Q: The target is the GpW protein of Paracoccus chinensis: MALSYDEEVELRAAIPALRLAIVSGTLRVTYDGKTVEYRSIAEMKEALRYAEDTLGRPARPSAIRFTSSKGF

The starting binder is an antibody Fv: VH: QVQLVQSGAEVKKPGSSVKVSCKASGGTLSNYYISWVRQAPGQGLEWMGGIFPRFSTTNYAQKFQGRVTITADESTSTAYMELSSLRSEDTAVYYCARDVTKSHLPGVVGNFALAIWGQGTTVTVSS VL: QSALTQPASVSASPGQSITISCTGTSSDVRGSNYVSWYQQHPGKAPKLLIFDVSKRPSGVSHRFSGSKSGNTASLTISGLQAEDEADYYCASPISFNELVFGTGTKVTVL

A model of the two together, with the target as the first chain:
Amino acid sequence: MALSYDEEVELRAAIPALRLAIVSGTLRVTYDGKTVEYRSIAEMKEALRYAEDTLGRPARPSAIRFTSSKGF
Amino acid sequence: QVQLVQSGAEVKKPGSSVKVSCKASGGTLSNYYISWVRQAPGQGLEWMGGIFPRFSTTNYAQKFQGRVTITADESTSTAYMELSSLRSEDTAVYYCARDVTKSHLPGVVGNFALAIWGQGTTVTVSS
Amino acid sequence: QSALTQPASVSASPGQSITISCTGTSSDVRGSNYVSWYQQHPGKAPKLLIFDVSKRPSGVSHRFSGSKSGNTASLTISGLQAEDEADYYCASPISFNELVFGTGTKVTVL
Repeated sequence: MALSYDEEVELRAAIPALRLAIVSGTLRVTYDGKTVEYRSIAEMKEALRYAEDTLGRPARPSAIRFTSSKGF
Repeated sequence: QVQLVQSGAEVKKPGSSVKVSCKASGGTLSNYYISWVRQAPGQGLEWMGGIFPRFSTTNYAQKFQGRVTITADESTSTAYMELSSLRSEDTAVYYCARDVTKSHLPGVVGNFALAIWGQGTTVTVSS
Repeated sequence: QSALTQPASVSASPGQSITISCTGTSSDVRGSNYVSWYQQHPGKAPKLLIFDVSKRPSGVSHRFSGSKSGNTASLTISGLQAEDEADYYCASPISFNELVFGTGTKVTVL
């Protein structure tokens, strides 16, 4: 399933914010112009894994994808 | 314009269950947190719980834990709230509402800004 | 479920300004930037007026403004009009996954 541009931007912004929040033990995370609240560090780690896995999936030939580096 | 259209009024006996539907028209529920709020006659608003449909993440108010079940069907853009073991004090108007917060990540519960409301579903529990 | 405290009623004449308070007994209101305000006319669903303490959705009159100080959030209605006669509710999360509404305030336009 191909990512929309808005989804890719959100996931890329979320990764560093989630990593920082996990290390600091905070459950309120701000990224991509929004603040998101999590129940636990475990759920934040799950969200982080989801974002990393989703961005790491092989590119699909659904549109011209010039570089995934847009949004890095 | 996104509209939330709820199922029709219901009359129920004590001890039974009710399931109210909430369908998005002109938009989607999938990436938005959906809350359920009730209002007994002459009373204020009471949050019951909510769901983030994309990831099926649910949260319930402590008062309703064990009696309420909230679900969603992304293919029909419909959320559902089921309340079991009904009592006369469950007589109320039940609303669904969509939060302003959009997310593509699991675990989000929204910022609790309920921007779009359904028309309400009256549930009457008569003894 | 805890409730946020609001005055039961407020009344004023057309053109005046009113302020509705919303006070929590917990730190959630004090530490939260997610206070929202809702207007409800009789027989109608609530309508979002203010979110994130002070932000107005598009289509909401600039006569409505929100603020917060300490454990108290406030909704101000300036230039009061007849159609502002309604019930008003604040709301704030009391935890990461539970929302609580205020007790509600009936506004009467004299």

Where do they meet?

A: On target helices bearing Glu7, Glu10, Leu11, Ala47, Tyr50 and Ala51, and on strands and a loop spanning Arg28 to Arg39. Numbering is sequential along each chain, and only binder residues carry VH or VL. All structures and outcomes here are computed, not measured.

Q: What comes of VH Ser103 to Asn in CDR-H3, with VL Ile94 to Leu in CDR-L3?

A: Predicted binding is improved, making this design the current lead. VH Ser103 hydrogen-bonds to Glu10, whereas the longer amide reaches Tyr31. VL Leu94 grazes Glu37, where isoleucine has no lasting contact, and VH Thr101 gains packing against Lys34. Either swap could be responsible.

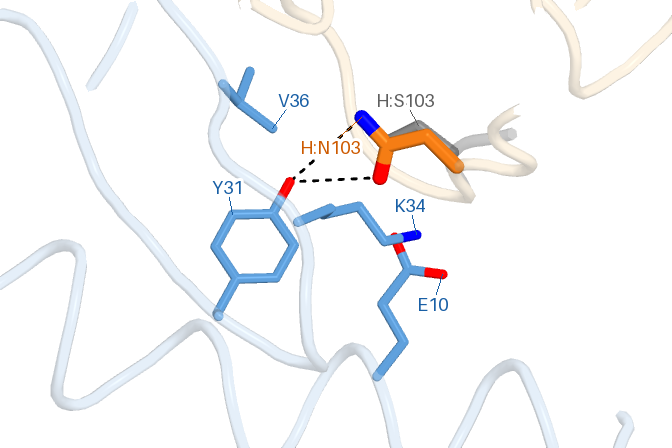
VH Ser103 to Asn, old side chain gray and new orange, with target Glu10, Tyr31 and Lys34 in blue. Here and below, any dashes link polar atoms that lie close in one sampled model; only those that persist from model to model count as bonds in the text.

Q: And VH Phe55 to Trp in CDR-H2, with VH Pro106 to Phe in CDR-H3?

A: This design is predicted to bind far worse. In the current lead, both positions rest against Tyr50, and the proline also meets Ala47. Larger rings may crowd that helix, but no reliable pose emerges to confirm it.

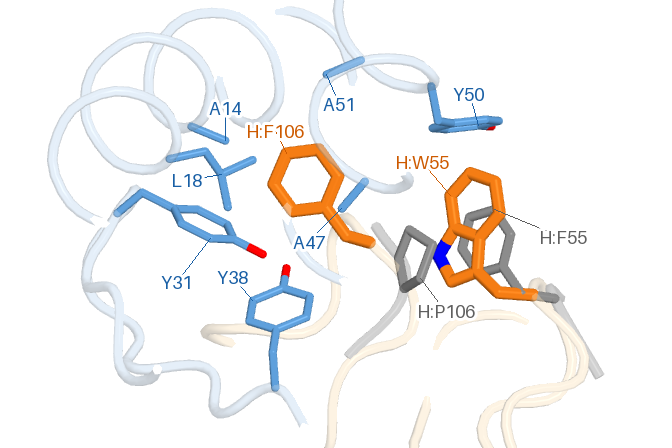
VH Phe55 to Trp and VH Pro106 to Phe, laid onto the earlier pose beside Ala47 and Tyr50.

Q: What about VH His104 to Tyr with VH Leu105 to Phe, both in CDR-H3?

A: Predicted binding is greatly reduced, and the binder's placement is uncertain. The histidine lies against Glu7 and Glu10, hydrogen-bonding to the latter, while the leucine nestles among Leu11, Tyr31, Tyr50 and Ala51. Bulkier aromatics could disturb either fit.

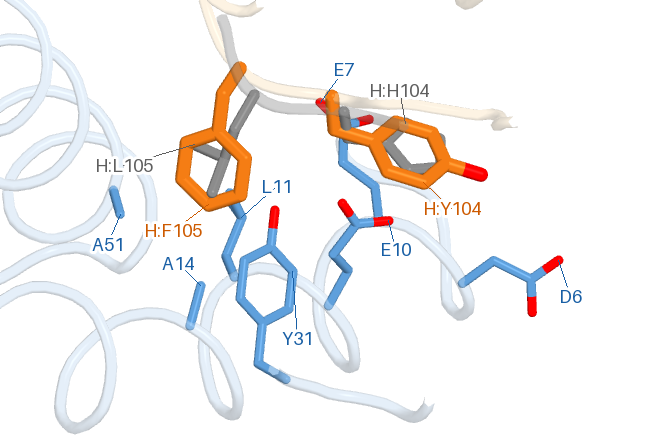
VH His104 to Tyr and VH Leu105 to Phe, with Glu7, Glu10, Leu11 and Tyr31.

Q: VH Phe55 to Val with VH Asn59 to Gln, both in CDR-H2?

A: The pair is predicted to bind much worse. Valine may be too short to replace the ring against Tyr50, and glutamine may upset asparagine's packing against Arg39. Without a dependable pose, both ideas are conjecture.

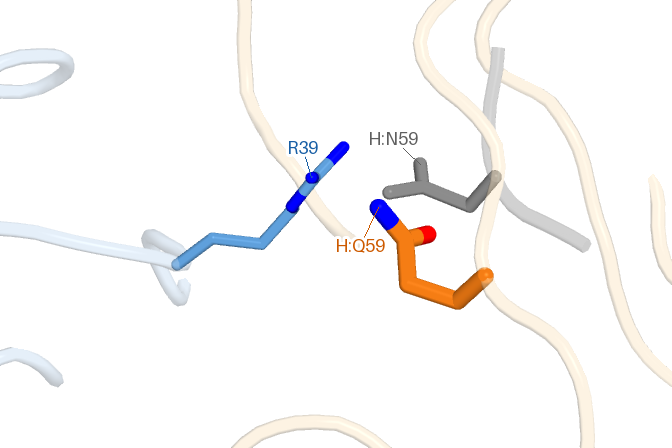
VH Asn59 to Gln, with Arg39.

Q: VH Pro106 to Leu, with VL Phe96 to Leu in CDR-L3?

A: Predicted binding is sharply reduced, with no trustworthy pose. VL Phe96 has no stable target contact in the current lead, so suspicion falls on losing the compact proline against Ala47 and Tyr50, though that swap is not isolated.

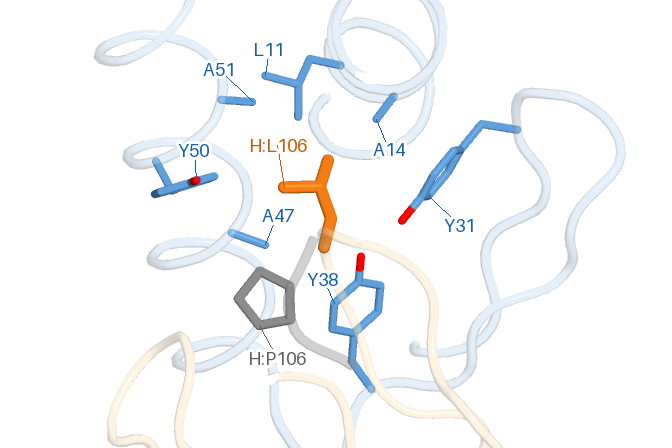
VH Pro106 to Leu, with Tyr38, Ala47 and Tyr50.

Q: What does VH Leu105 to Trp do alone?

A: It is predicted to bind far worse. The complex cannot be modelled with confidence, but the indole is plausibly too large for leucine's niche between Leu11, Tyr31, Tyr50 and Ala51.

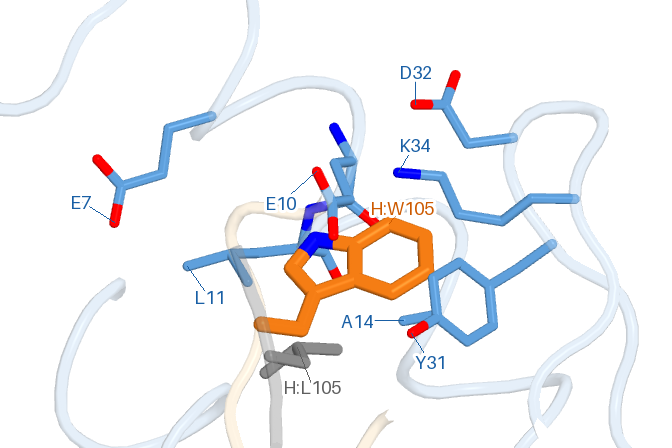
VH Leu105 to Trp, laid onto the earlier pose near Glu10, Leu11 and Tyr31.

Q: And VH Leu105 to Glu?

A: Again predicted binding is greatly reduced, and the pose is unresolved. Glutamate is close to leucine in size, which suggests that burying a charge among largely nonpolar neighbours is costly.

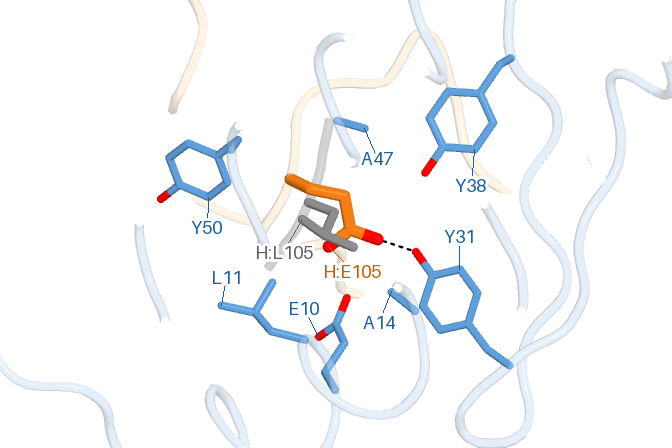
VH Leu105 to Glu, with Leu11, Tyr31 and Tyr50.

Q: VH Leu105 to Arg?

A: This too is predicted to bind far worse, without a credible pose. With both charges failing, the niche seems to want a hydrophobic occupant, despite nearby Glu10.

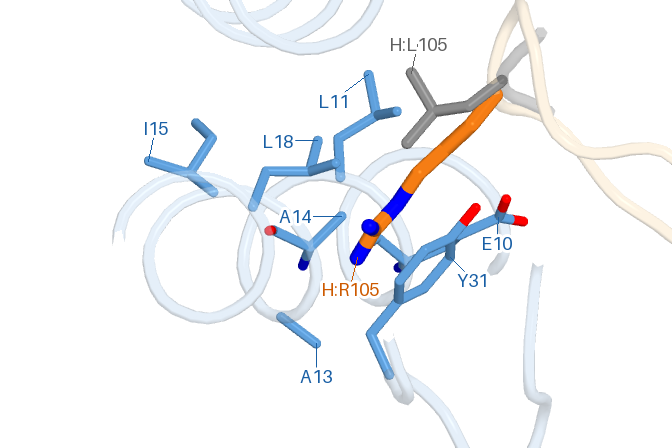
VH Leu105 to Arg, laid onto the earlier pose near Glu10, Leu11 and Ala14.

Q: How about VH Leu105 to Tyr with VH Val108 to Leu, also in CDR-H3?

A: Predicted binding is much reduced, and the new contacts are uncertain. The valine only brushes Val36 and Glu37. Tyrosine crowding the leucine's niche would fit the other results there, although the second swap may contribute.

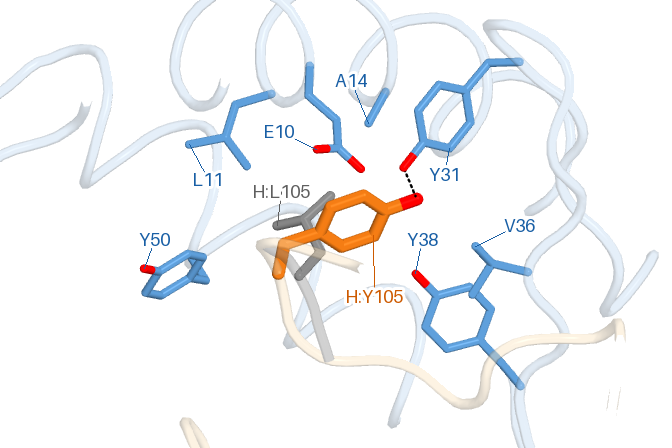
VH Leu105 to Tyr, with Leu11, Tyr31 and Tyr50.

Q: VH Pro106 to Ile with VH Val109 to Gln, in the same loop?

A: The design is predicted to bind far worse and cannot be placed reliably. The valine has no persistent contact in the current lead. Every design replacing the proline fares badly, hinting that its rigid ring suits Ala47 and Tyr50, but each includes another swap.

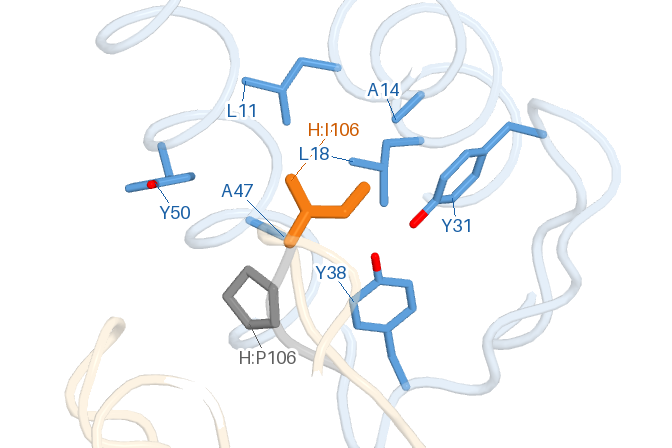
VH Pro106 to Ile, with Tyr38, Ala47 and Tyr50.

Q: VH Gly107 to Pro in CDR-H3, with VL Tyr34 to Lys in CDR-L1?

A: Predicted binding is essentially unchanged, so the current lead stays. Proline skims Val36 where glycine skims Glu37 and Tyr38. Lysine gives up tyrosine's packing against Arg28 and Thr35 and just reaches Glu37. VH Asn103 moves its hydrogen bond from Tyr31 to target Lys34, and VL Phe96 meets Arg39, so gains may offset losses.

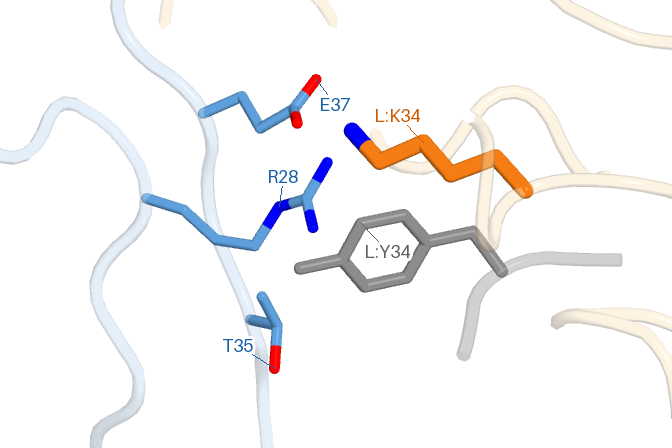
VL Tyr34 to Lys, with Arg28, Thr35 and Glu37.

Q: What about VH Gly110 to Leu in CDR-H3?

A: It is predicted to bind far better and becomes the current lead. Glycine lightly touches Thr35, Val36 and Glu37, yet leucine makes no lasting contact, so direct packing does not explain the gain.

Elsewhere, VH Lys102 gains a salt bridge to Asp6, VH Val109 settles against Tyr38, and VL Tyr34 hydrogen-bonds to Glu37 while leaving Arg28. VH Thr101 loses Lys34, and VH Asn103 loses its bond to Tyr31. Replacing a flexible glycine may favor a loop shape that fits better.

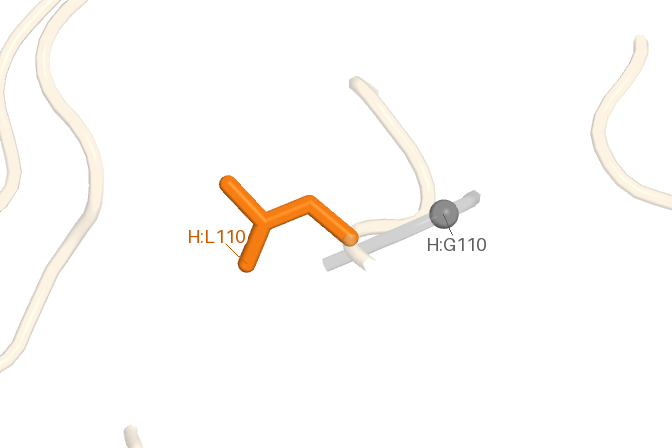
VH Gly110 to Leu, with the old binder laid onto the new pose and no target residue close enough to draw.

Q: VH His104 to Leu with VH Leu114 to Met, both in CDR-H3?

A: Predicted binding is improved, and both swaps join the current lead. VH Leu104 gives up histidine's hydrogen bonds to Glu10 and contact with Asp6, keeps packing against Glu7 and Glu10, and reaches Leu11. A nonpolar side chain may suit Leu11 and the glutamates' carbon stems. VH position 114 has no stable contact either way, though an indirect effect is possible.

Meanwhile, VH Lys102 switches its salt bridge from Asp6 to Glu7, VH Arg54 trades its Glu7 bridge for packing against Met1, and VH Leu105 exchanges Tyr31 for Ala47.

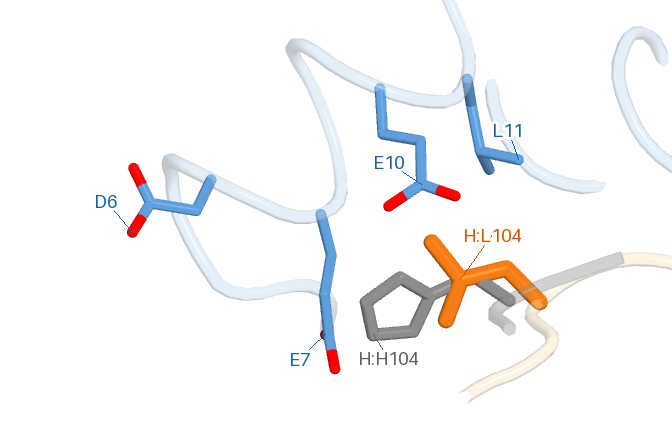
VH His104 to Leu, with Asp6, Glu7, Glu10 and Leu11.

Q: VH Lys102 to His in CDR-H3, with VL Tyr34 to Pro?

A: This design is predicted to bind far worse. Histidine keeps the packing against Glu7 and the backbone hydrogen bond to Lys34 but loses the salt bridge, probably because it is shorter and mostly uncharged. Proline loses tyrosine's hydrogen bond to Glu37. The pose shifts, and VH Val109 leaves Arg39. Either swap could drive the decline.

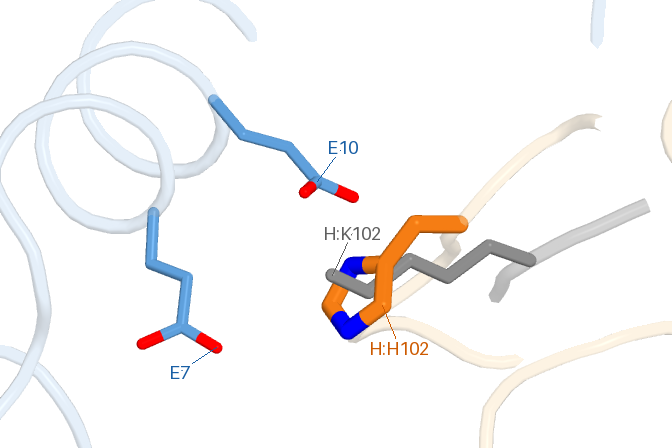
VH Lys102 to His, with Glu7 and Glu10.

Q: VH Leu104 to Phe with VH Asn111 to Gly, also in CDR-H3?

A: Predicted binding is reduced. The ring contacts Asp6, Glu7 and Glu10 but misses Leu11. The binder shifts, gaining hydrogen bonds to Glu10, Lys34 and Arg39 while losing VH Lys102's salt bridge and packing against Met1 and Ala47. VH position 111 has no steady contact before or after, though glycine could loosen the loop.

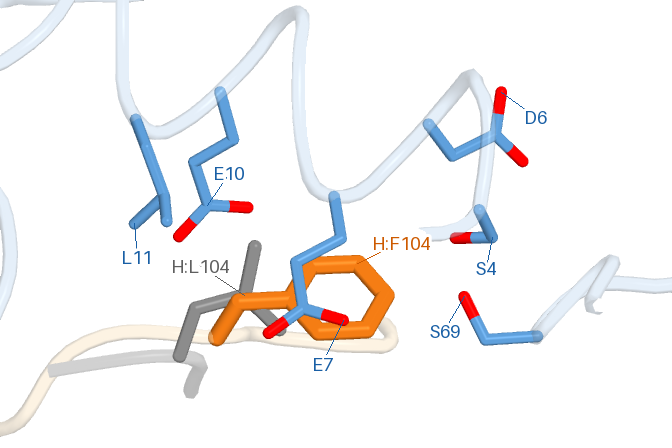
VH Leu104 to Phe, with Asp6, Glu7, Glu10 and Leu11.

Q: VH Leu104 to Tyr, with VL Asn97 to Gln in CDR-L3?

A: It is predicted to bind worse. Tyrosine likewise trades Leu11 for Asp6 and a backbone hydrogen bond to Glu10, while glutamine loses asparagine's hydrogen bond to Arg39. In the shifted pose, VH Arg54 replaces VH Lys102 as Glu7's salt-bridge partner, and VH Leu105 moves from Ala47 to Tyr31. An aromatic ring may displace the loop, but neither swap is isolated.

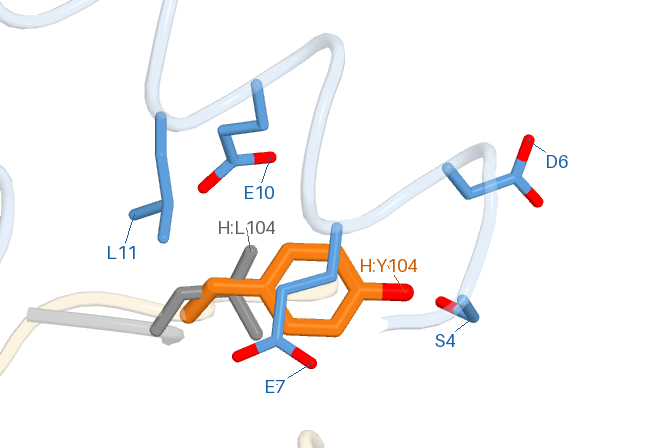
VH Leu104 to Tyr, with Asp6, Glu7, Glu10 and Leu11.

Q: Which design is best overall?

A: The one combining VH Ser103 to Asn, VH His104 to Leu, VH Gly110 to Leu, VH Leu114 to Met and VL Ile94 to Leu. It is predicted to bind far better than the start, with a confidently modelled interface.

Its sequence is: VH: QVQLVQSGAEVKKPGSSVKVSCKASGGTLSNYYISWVRQAPGQGLEWMGGIFPRFSTTNYAQKFQGRVTITADESTSTAYMELSSLRSEDTAVYYCARDVTKNLLPGVVLNFAMAIWGQGTTVTVSS VL: QSALTQPASVSASPGQSITISCTGTSSDVRGSNYVSWYQQHPGKAPKLLIFDVSKRPSGVSHRFSGSKSGNTASLTISGLQAEDEADYYCASPLSFNELVFGTGTKVTVL

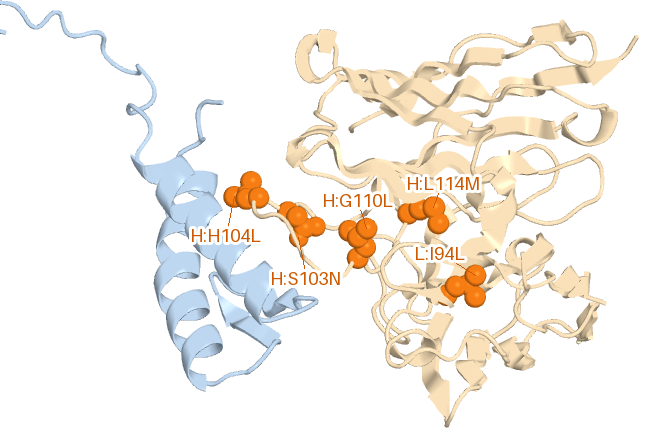
The final complex, target pale blue and binder pale orange, with side chains that differ from the start as orange spheres.

Q: What does this target want from a binder?

A: The predictions favor compact, nonpolar CDR-H3 side chains against the helices: VH Leu104 by Glu7, Glu10 and Leu11, VH Leu105 among Leu11, Ala47, Tyr50 and Ala51, and VH Pro106 sharing Tyr50 with the aromatic VH Phe55. Along Val36 to Arg39, VH Val108 and VH Val109 add packing, and the latter bonds backbone to backbone with Glu37.

Around this core, they favor polar partners: VH Lys102 for Glu7, VL Tyr34 for Glu37, and VL Asn97 for Arg39, which VL Phe96 also rests against. The clearest single gain is leucine for glycine at VH position 110, perhaps through loop shape.

They argue against charge or large rings at VH position 105 and, less certainly because those swaps come in pairs, against aromatics at VH position 104 or replacing VH Phe55 or VH Pro106.